# Editing a nanobody against a gastropod LTD protein

The target was an LTD domain-containing protein from a gastropod, and the sequence used may represent just one of its domains.

Target sequence: MMRGEVSAKTTYQRTANGPVSISEANPEGKFILLENNATGGVRKDMNLDGWKLRRVCDNNTKRPYEYIFRNYILKPNKSVKIFARSLASQAGPNDLVYRDADTWGTGAEVATTLLNEKGEEKASHIQKTNYSQ

Starting nanobody, 118 residues: QVQLVESGGGLVQAGGSLRLSCAASGSIFSILIMGWYRQAPGKERELVAAIMSGASKTYYADSVKGRFTISRDNAKNTVYLQMNSLKPEDTAVYYCAALRLGSNDYYWGQGTQVTVSS

Backbone model:
């Protein structure tokens, strides 16, 4: 028997400015999934060289996680997972590994963003949590 | 996946104070809610206090407001319950509880006995 409870509801919001989106940012910090959504008639290779994934978790805002792509082209209608270091063994030949930490981090409010080489935001994946009693 | 270990319980006279601690280990980075429940013999387990991640928000049962304070030390992954002005009615086993993102059920500690004598 139990009296009283606090519950939680987590929601996700995504944006993209261009064909590359963050289709999944694993809430347990295991990986981030990018997709090249080649729409509009012209299929385009997306050269991500110098682009950055940045992830800020509310439980540790002083340690943003950052990954810089080097010499990577995401072909039209293809996707890539960037696994945390602890999950490198799960990465296939077309996947990438974030080697700076064993996790991409977690939190109740987590922002994952993709920045181009000029520092402009091209995609986002925002996790938010609402509590109720 | 998450282990919770309570400490700080014991016997105290009415009007006294105790501080309970709950150390969390394991998959702790996705914990959304930590809190304290209590259960007296023959009674249902009831929520006493909770602290929620991301919102810096706390909850207290009406019966303990103004007397109990929940706090968190993120560096130690530990949640505290400061219990002041204790009454015999506060006598119970106190359980630490945690809710992880994606879980349907709380994780529970083993409980620590608090006994308030008159």
């Amino acid at each position: 028997m139990m009296r009283g409870e606090v519950s939680a509801k987590t929601t996700y919001q995504r944006t993209a400015n261009g064909p590359v989106s963050i289709s999944e940012a694993n809430p347990e910090g295991k990986f981030i999934l990018l997709e090249n959504n080649a729409t509009g008639g012209v299929r385009k290779d997306m050269n991500l060289d110098g682009w950055k994934l940045r992830r800020v978790c509310d439980n540790n805002t002083k340690r943003p996680y950052e990954y810089i792509f080097r010499n990577y082209i995401l072909k039209p209608n293809k996707s890539v997972k960037i696994f945390a270091r602890s999950l490198a063994s799960q990465a296939g030949p077309n996947d990438l590994v974030y080697r700076d930490a064993d996790t991409w981090g977690t939190g109740a409010e987590v922002a994952t963003t993709l920045l181009n080489e000029k520092g402009e935001e091209k995609a986002s994946h925002i996790q938010k949590t609402n509590y109720s009693q | 996946q998450v282990q919770l270990v309570e400490s700080g319980g014991g016997l105290v006279q009415a009007g006294g104070s105790l501080r309970l601690s709950c150390a969390a280990s394991g998959s702790i980075f996705s914990i959304l809610i930590m809190g304290w429940y209590r259960q007296a013999p023959g009674k249902e387990r009831e929520l006493v206090a909770a602290i929620m991640s991301g919102a810096s928000k706390t909850y207290y049962a009406d019966s303990v407001k103004g007397r109990f304070t929940i706090s968190r030390d993120n560096a130690k992954n530990t949640v505290y319950l400061q219990m002041n002005s204790l009454k015999p009615e506060d006598t119970a086993v106190y359980y630490c509880a945690a809710l992880r993102l994606g879980s349907n059920d709380y994780y529970w500690g083993q409980g620590t006995q608090v006994t308030v004598s008159s």

All structures and binding outcomes here were computed, and none was measured. Residues are numbered sequentially along each chain, not by an antibody scheme.

The starting design held the target's N-terminal tail against its framework. Binder R45 and L47 made backbone hydrogen bonds to target R3, binder E46 formed a salt bridge with that arginine, and binder Y37 and W108 rested on target M2. Further along, binder I33 and M52 lay against target V6 and Y131, while the backbones of binder L32 and S53 hydrogen-bonded to Y131. In CDR3, Y106 engaged target E5 and V6, L101 touched target P27, and R100 paired with target E28.

Each variant was compared with the parent sequence, meaning the best design up to that point. All edits were in the binder.

## 1. I33V/S53A

I33 in CDR1 lay against target V6, S7 and Y131, and S53 in CDR2 bonded to Y131 through its backbone. I33V/S53A was predicted to be a far poorer binder than the parent sequence. No reliable pose emerged. Valine is one carbon shorter and may have underfilled the space between those target residues, though the lost serine hydroxyl could also have mattered.

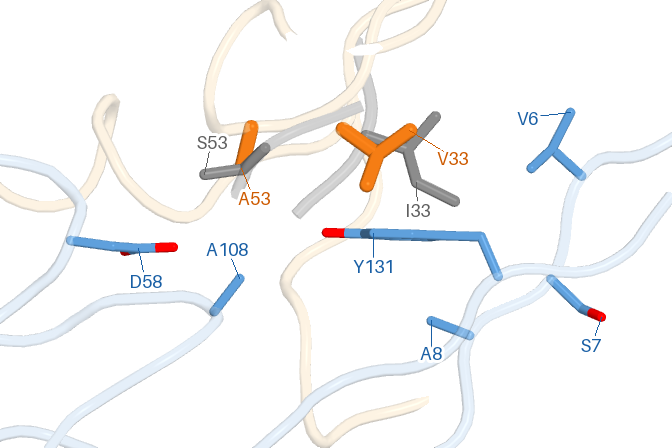
I33V/S53A laid onto the parent's pose near target V6, S7 and Y131, with old side chains gray, new ones orange and target residues blue. In every panel, a dashed line is a polar contact in that particular model; a bond that most other predictions lack is treated as absent in the text.

## 2. A50P/Y59L

Both positions were in CDR2, where A50 grazed target V6 and Y59 rested on target Q133. In the prediction, the variant seemed to bind much less strongly than the parent sequence. Its placement was uncertain. Proline lacks an amide hydrogen and restricts the backbone, so it may have disturbed the strand leading into the loop.

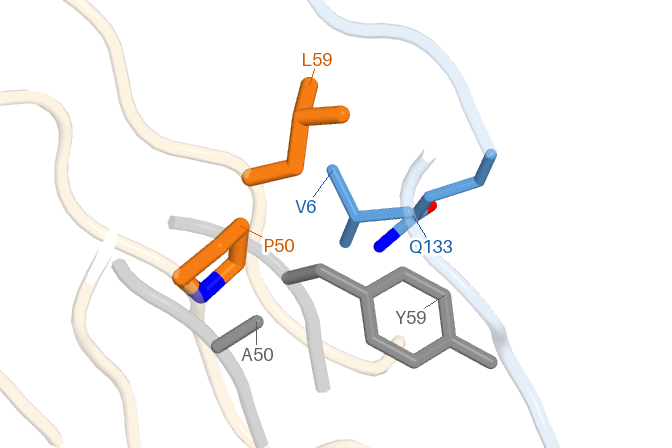
A50P/Y59L with target V6 and Q133.

## 3. S53D/Y106F

S53 made its backbone bond to target Y131, while Y106 in CDR3 lay on target E5 and hydrogen-bonded to the backbone of V6. With S53D/Y106F, predicted affinity fell sharply, and no dependable complex formed. Phenylalanine lacks the hydroxyl that presumably made the V6 bond, and aspartate would bring negative charge toward target D58. Either could have been costly.

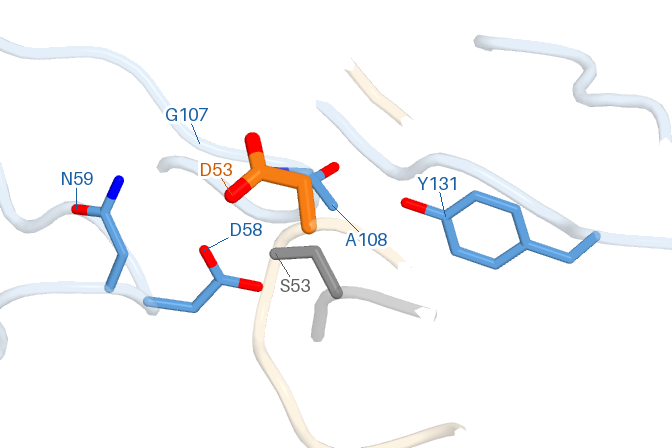
S53D near target D58, A108 and Y131.

## 4. I28V/M52S

I28 in CDR1 had no lasting contact with the target, whereas M52 in CDR2 covered target V6 and Y131. Set against the parent sequence, I28V/M52S was predicted to be much worse. The pose was unresolved. I would suspect position 52, since a small polar serine could hardly cover two hydrophobic side chains.

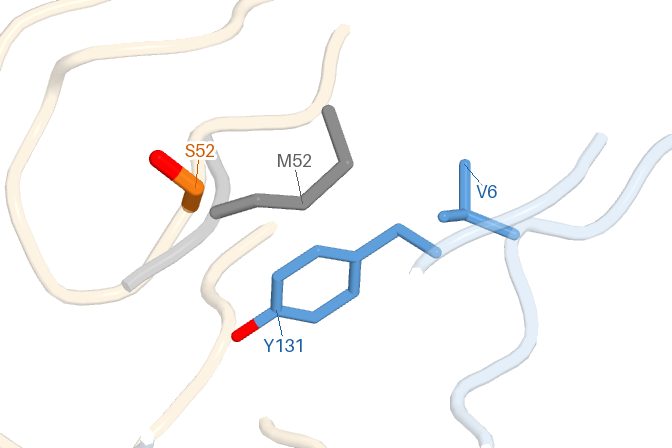
M52S laid onto the parent's pose beside target V6 and Y131.

## 5. L32V/S53I

L32 in CDR1 leaned on target A108, and both it and S53 bonded to target Y131 through the main chain. The variant's modelled affinity appeared lower than that of the parent sequence. There was no trustworthy pose to inspect. Both new residues branch at the beta carbon, which might have crowded the backbone where it met Y131.

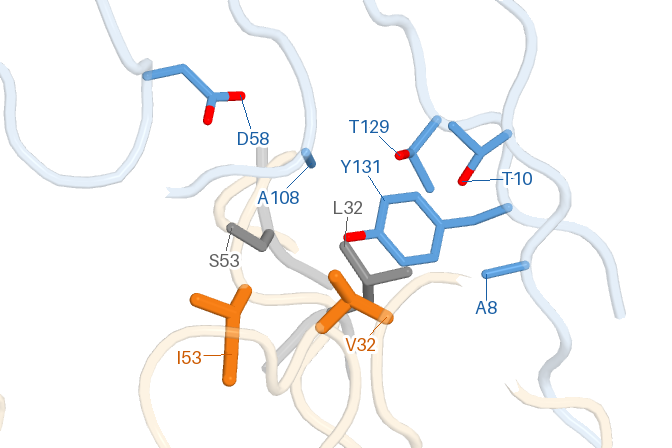
L32V/S53I among target A108, T129 and Y131.

## 6. G54R/Y59P

In CDR2, G54 just brushed target D58 and A108, and Y59 lay against target Q133. The predicted outcome was a far looser binder than the parent sequence, with no settled placement. Arginine might in principle have paired with D58, but replacing a loop glycine and putting proline into a strand both risked distorting CDR2.

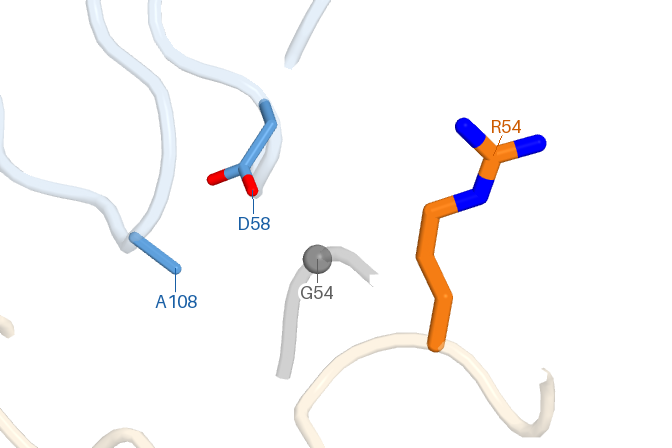
G54R laid onto the parent's pose near target D58 and A108.

## 7. S30D/L32F

These edits were both in CDR1, where S30 made no steady contact and L32 touched target A108 and bonded to Y131. S30D/L32F was likely a much poorer binder than the parent sequence, by prediction. It could not be positioned with confidence. The ring may have been too bulky for the leucine's place, or the aspartate unwelcome near target E28.

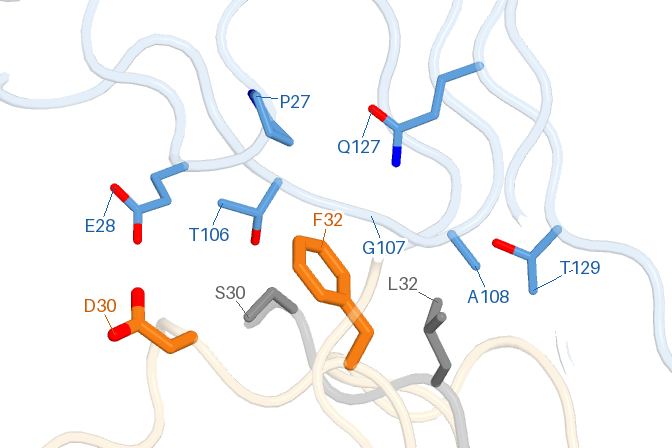
S30D/L32F with target E28, G107, A108 and T129.

## 8. S30D/S53D

S30 had no stable partner on the target, and S53 supplied a backbone bond to target Y131. This variant seemed, in the model, to bind far less strongly than the parent sequence. Again the pose was undefined. Adding two carboxylates to loops facing target E28 and D58 plausibly caused repulsion, consistent with the earlier variants carrying either aspartate.

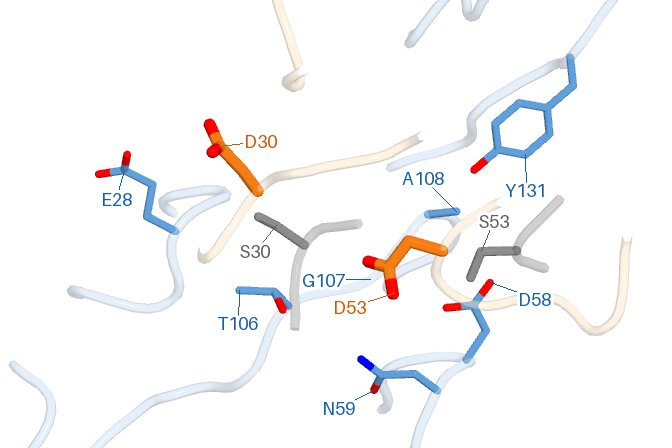
S30D/S53D near target E28, D58 and Y131.

## 9. M52L/D105S

M52 lay across target V6 and Y131, and D105 in CDR3 had no persistent contact. With M52L/D105S, predicted affinity rose, and this variant became the parent sequence.

L52 kept Y131 but no longer reached V6, S105 stayed clear of the target, and binder L47 lost its contact with target E5. The contacts did not explain the gain. Leucine's lower flexibility or the removal of a negative charge might have helped.

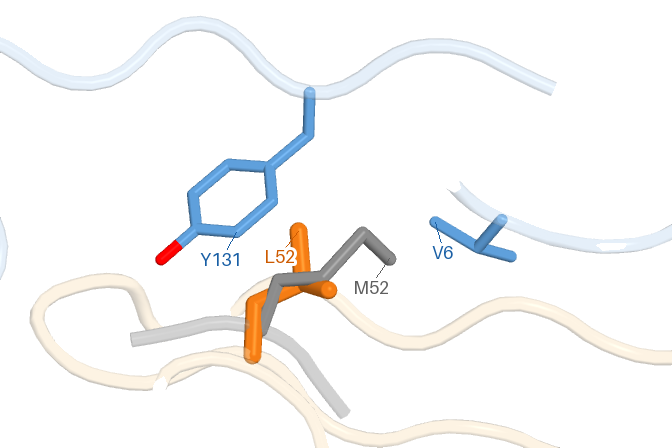
M52L beside target V6 and Y131.

## 10. I33L/A50P

I33 was nestled against target V6, S7 and Y131, and A50 only skimmed V6. Compared with the new parent sequence, I33L/A50P was predicted to be far worse. No convincing pose was found. Leucine keeps isoleucine's volume but changes its shape, which may have spoiled the fit, although the proline had already appeared in one much weaker prediction.

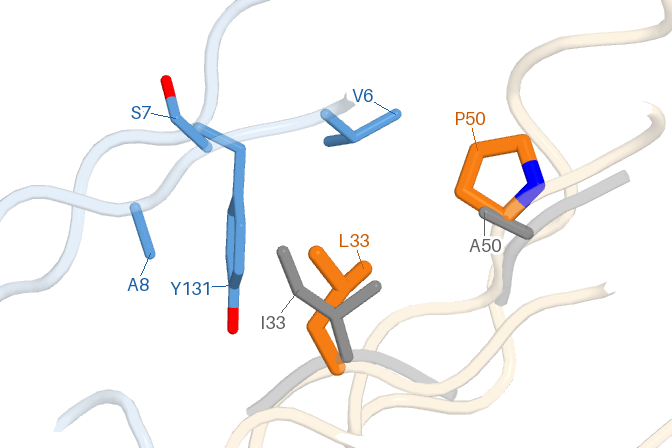
I33L/A50P laid onto the parent's pose near target V6, S7 and Y131.

## 11. L32V/G54D

In this parent, L32 touched target A108, T129 and Y131 and kept its backbone bond to Y131, while G54 grazed target D58 and A108. The variant's computed affinity appeared much lower than that of the parent sequence.

V32 retained only side-chain contact with Y131. D54 touched target N59 but sat close to the like charge of D58. Elsewhere, binder S53 lost its bond to Y131, I33 lost target S7, and Y59 lost target Q133. A shortened side chain and charge repulsion probably combined to loosen the grip around Y131.

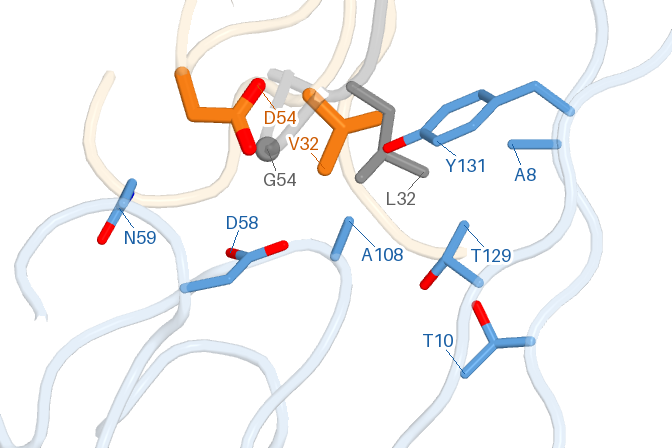
L32V/G54D with target D58, N59, A108, T129 and Y131.

## 12. R100Y/L101H

In CDR3, R100 formed a salt bridge with target E28, and L101 rested on target T10 and P27. The predicted outcome was a looser binder than the parent sequence.

Y100 found no steady partner. H101 kept both of the leucine's contacts and hydrogen-bonded to target T10 and Y12, while binder F29 reached target E28 and binder S30 touched and bonded to target G107. These additions may not have repaid the lost positive charge or the cost of stripping water from a histidine.

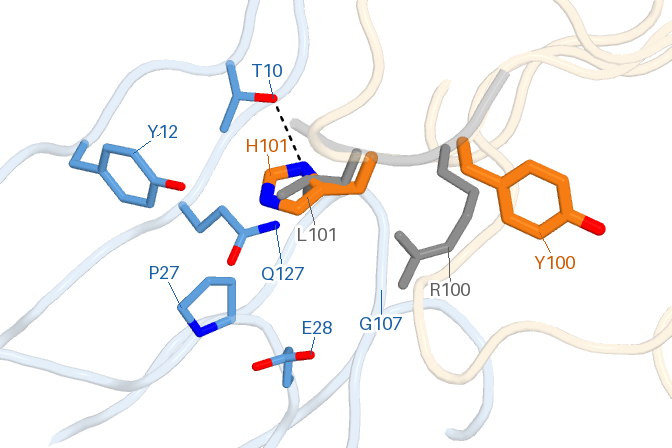
R100Y/L101H near target T10, Y12, P27 and E28.

## 13. L52M/Y59V

L52 lay on target Y131, and Y59 now touched both target V6 and Q133. L52M/Y59V was predicted to be a better binder than the parent sequence and replaced it, with S105 carried along.

M52 still contacted Y131, while V59 only brushed Q133. Binder F29 gained target P27 and E28, and binder S30 bonded to the backbone of target G107. Meanwhile, binder R100 lost its salt bridge and L101 lost P27. The smaller residue at 59 may have let the nanobody settle toward CDR1, although leucine and proline there, with other partner edits, had brought no such gain.

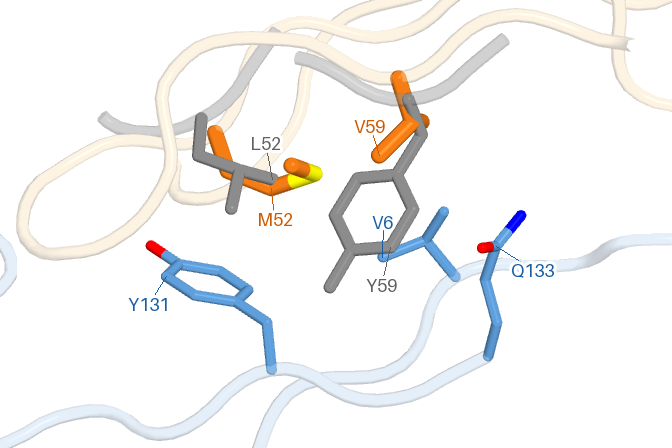
L52M/Y59V with target V6, Y131 and Q133.

## 14. M52L/S53L

M52 rested on target Y131, and S53 held the same residue through its backbone. The variant seemed to bind more strongly than the parent sequence in the prediction, and both edits were kept.

L52 covered V6 as well as Y131, and L53 preserved the backbone bond. Binder G54 added another backbone bond to Y131, and binder L32 and I33 both reached target A8. As L53 made no notable side-chain contact, the pair probably worked by seating the loops more snugly, with neither edit isolated as the cause.

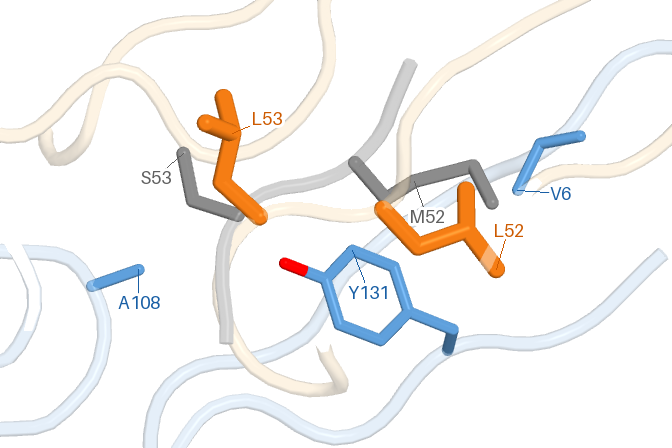
M52L/S53L beside target V6, A108 and Y131.

## 15. L52A/S105P

L52 spanned target V6 and Y131, and S105 had no regular contact. With L52A/S105P, predicted affinity dropped far below that of the parent sequence.

A52 touched only Y131, and P105 remained out of contact. Binder S30 lost its bond to target G107, I33 lost target A8, and Y37 lost target E5. Salt bridges returned between binder E46 and target R3 and between binder R100 and target E28, but did not compensate. Alanine probably left a gap, and proline may also have reshaped CDR3.

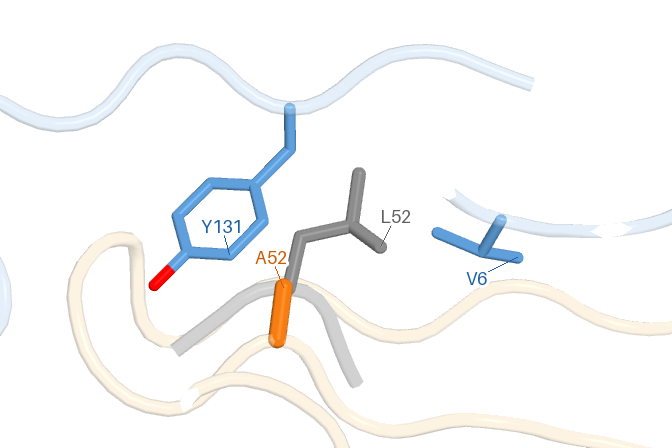
L52A beside target V6 and Y131.

## 16. L52A/L53S

L52 covered target V6 and Y131, and L53 bonded to Y131 through its backbone. Against the parent sequence, L52A/L53S was predicted to be much worse, and no reliable pose remained. Serine at 53 had been workable in earlier parents, so the recurring loss of bulk at 52 was the likelier cause.

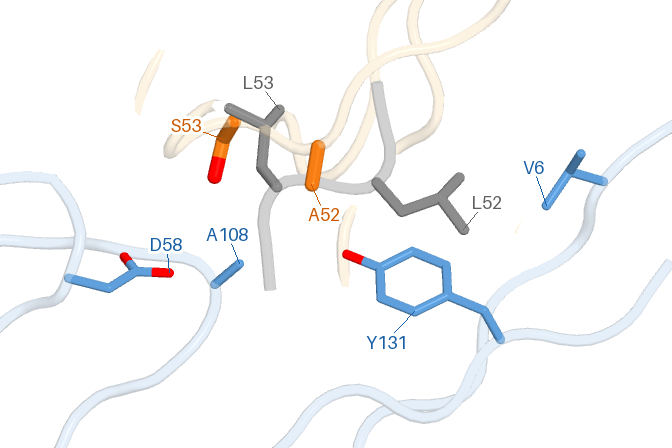
L52A/L53S laid onto the parent's pose near target V6, A108 and Y131.

## The best design and what the target wants

Variant 14 was the best overall, carrying M52L/S53L/Y59V/D105S relative to the start. It had a confidently modelled interface and was predicted to bind far better than the starting design.

Final sequence: QVQLVESGGGLVQAGGSLRLSCAASGSIFSILIMGWYRQAPGKERELVAAILLGASKTVYADSVKGRFTISRDNAKNTVYLQMNSLKPEDTAVYYCAALRLGSNSYYWGQGTQVTVSS

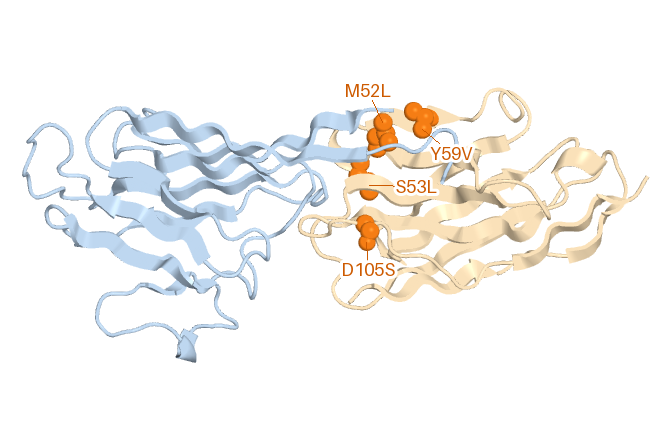
The whole final complex, with the target pale blue, the binder pale orange and the side chains that differ from the start as orange spheres.

The predictions favor a close hydrophobic fit around target V6, A8 and Y131. In the binder, that means leucine at 32, isoleucine at 33, and leucine or methionine at 52, with the backbones of 32, 53 and 54 hydrogen-bonding to Y131. Leucine at 53, glycine at 54, valine at 59 and serine at 105 suited this arrangement, though edits always came in pairs and individual credit remains uncertain.

Binder Y37, E44, R45, L47 and W108 held the target's N-terminal tail and were never varied. Binder Y106 supplied a ring against target E5 and a hydrogen bond to V6, while F29 and L101 offered nonpolar surfaces to target P27. The salt bridge to target E28 appeared dispensable.

The predictions argue against small residues at binder position 52, changes of shape at 32 or 33, and proline at 50, 59 or 105. They also disfavor aspartate at 30, 53 or 54, in the loops facing the target's acidic E28 and D58.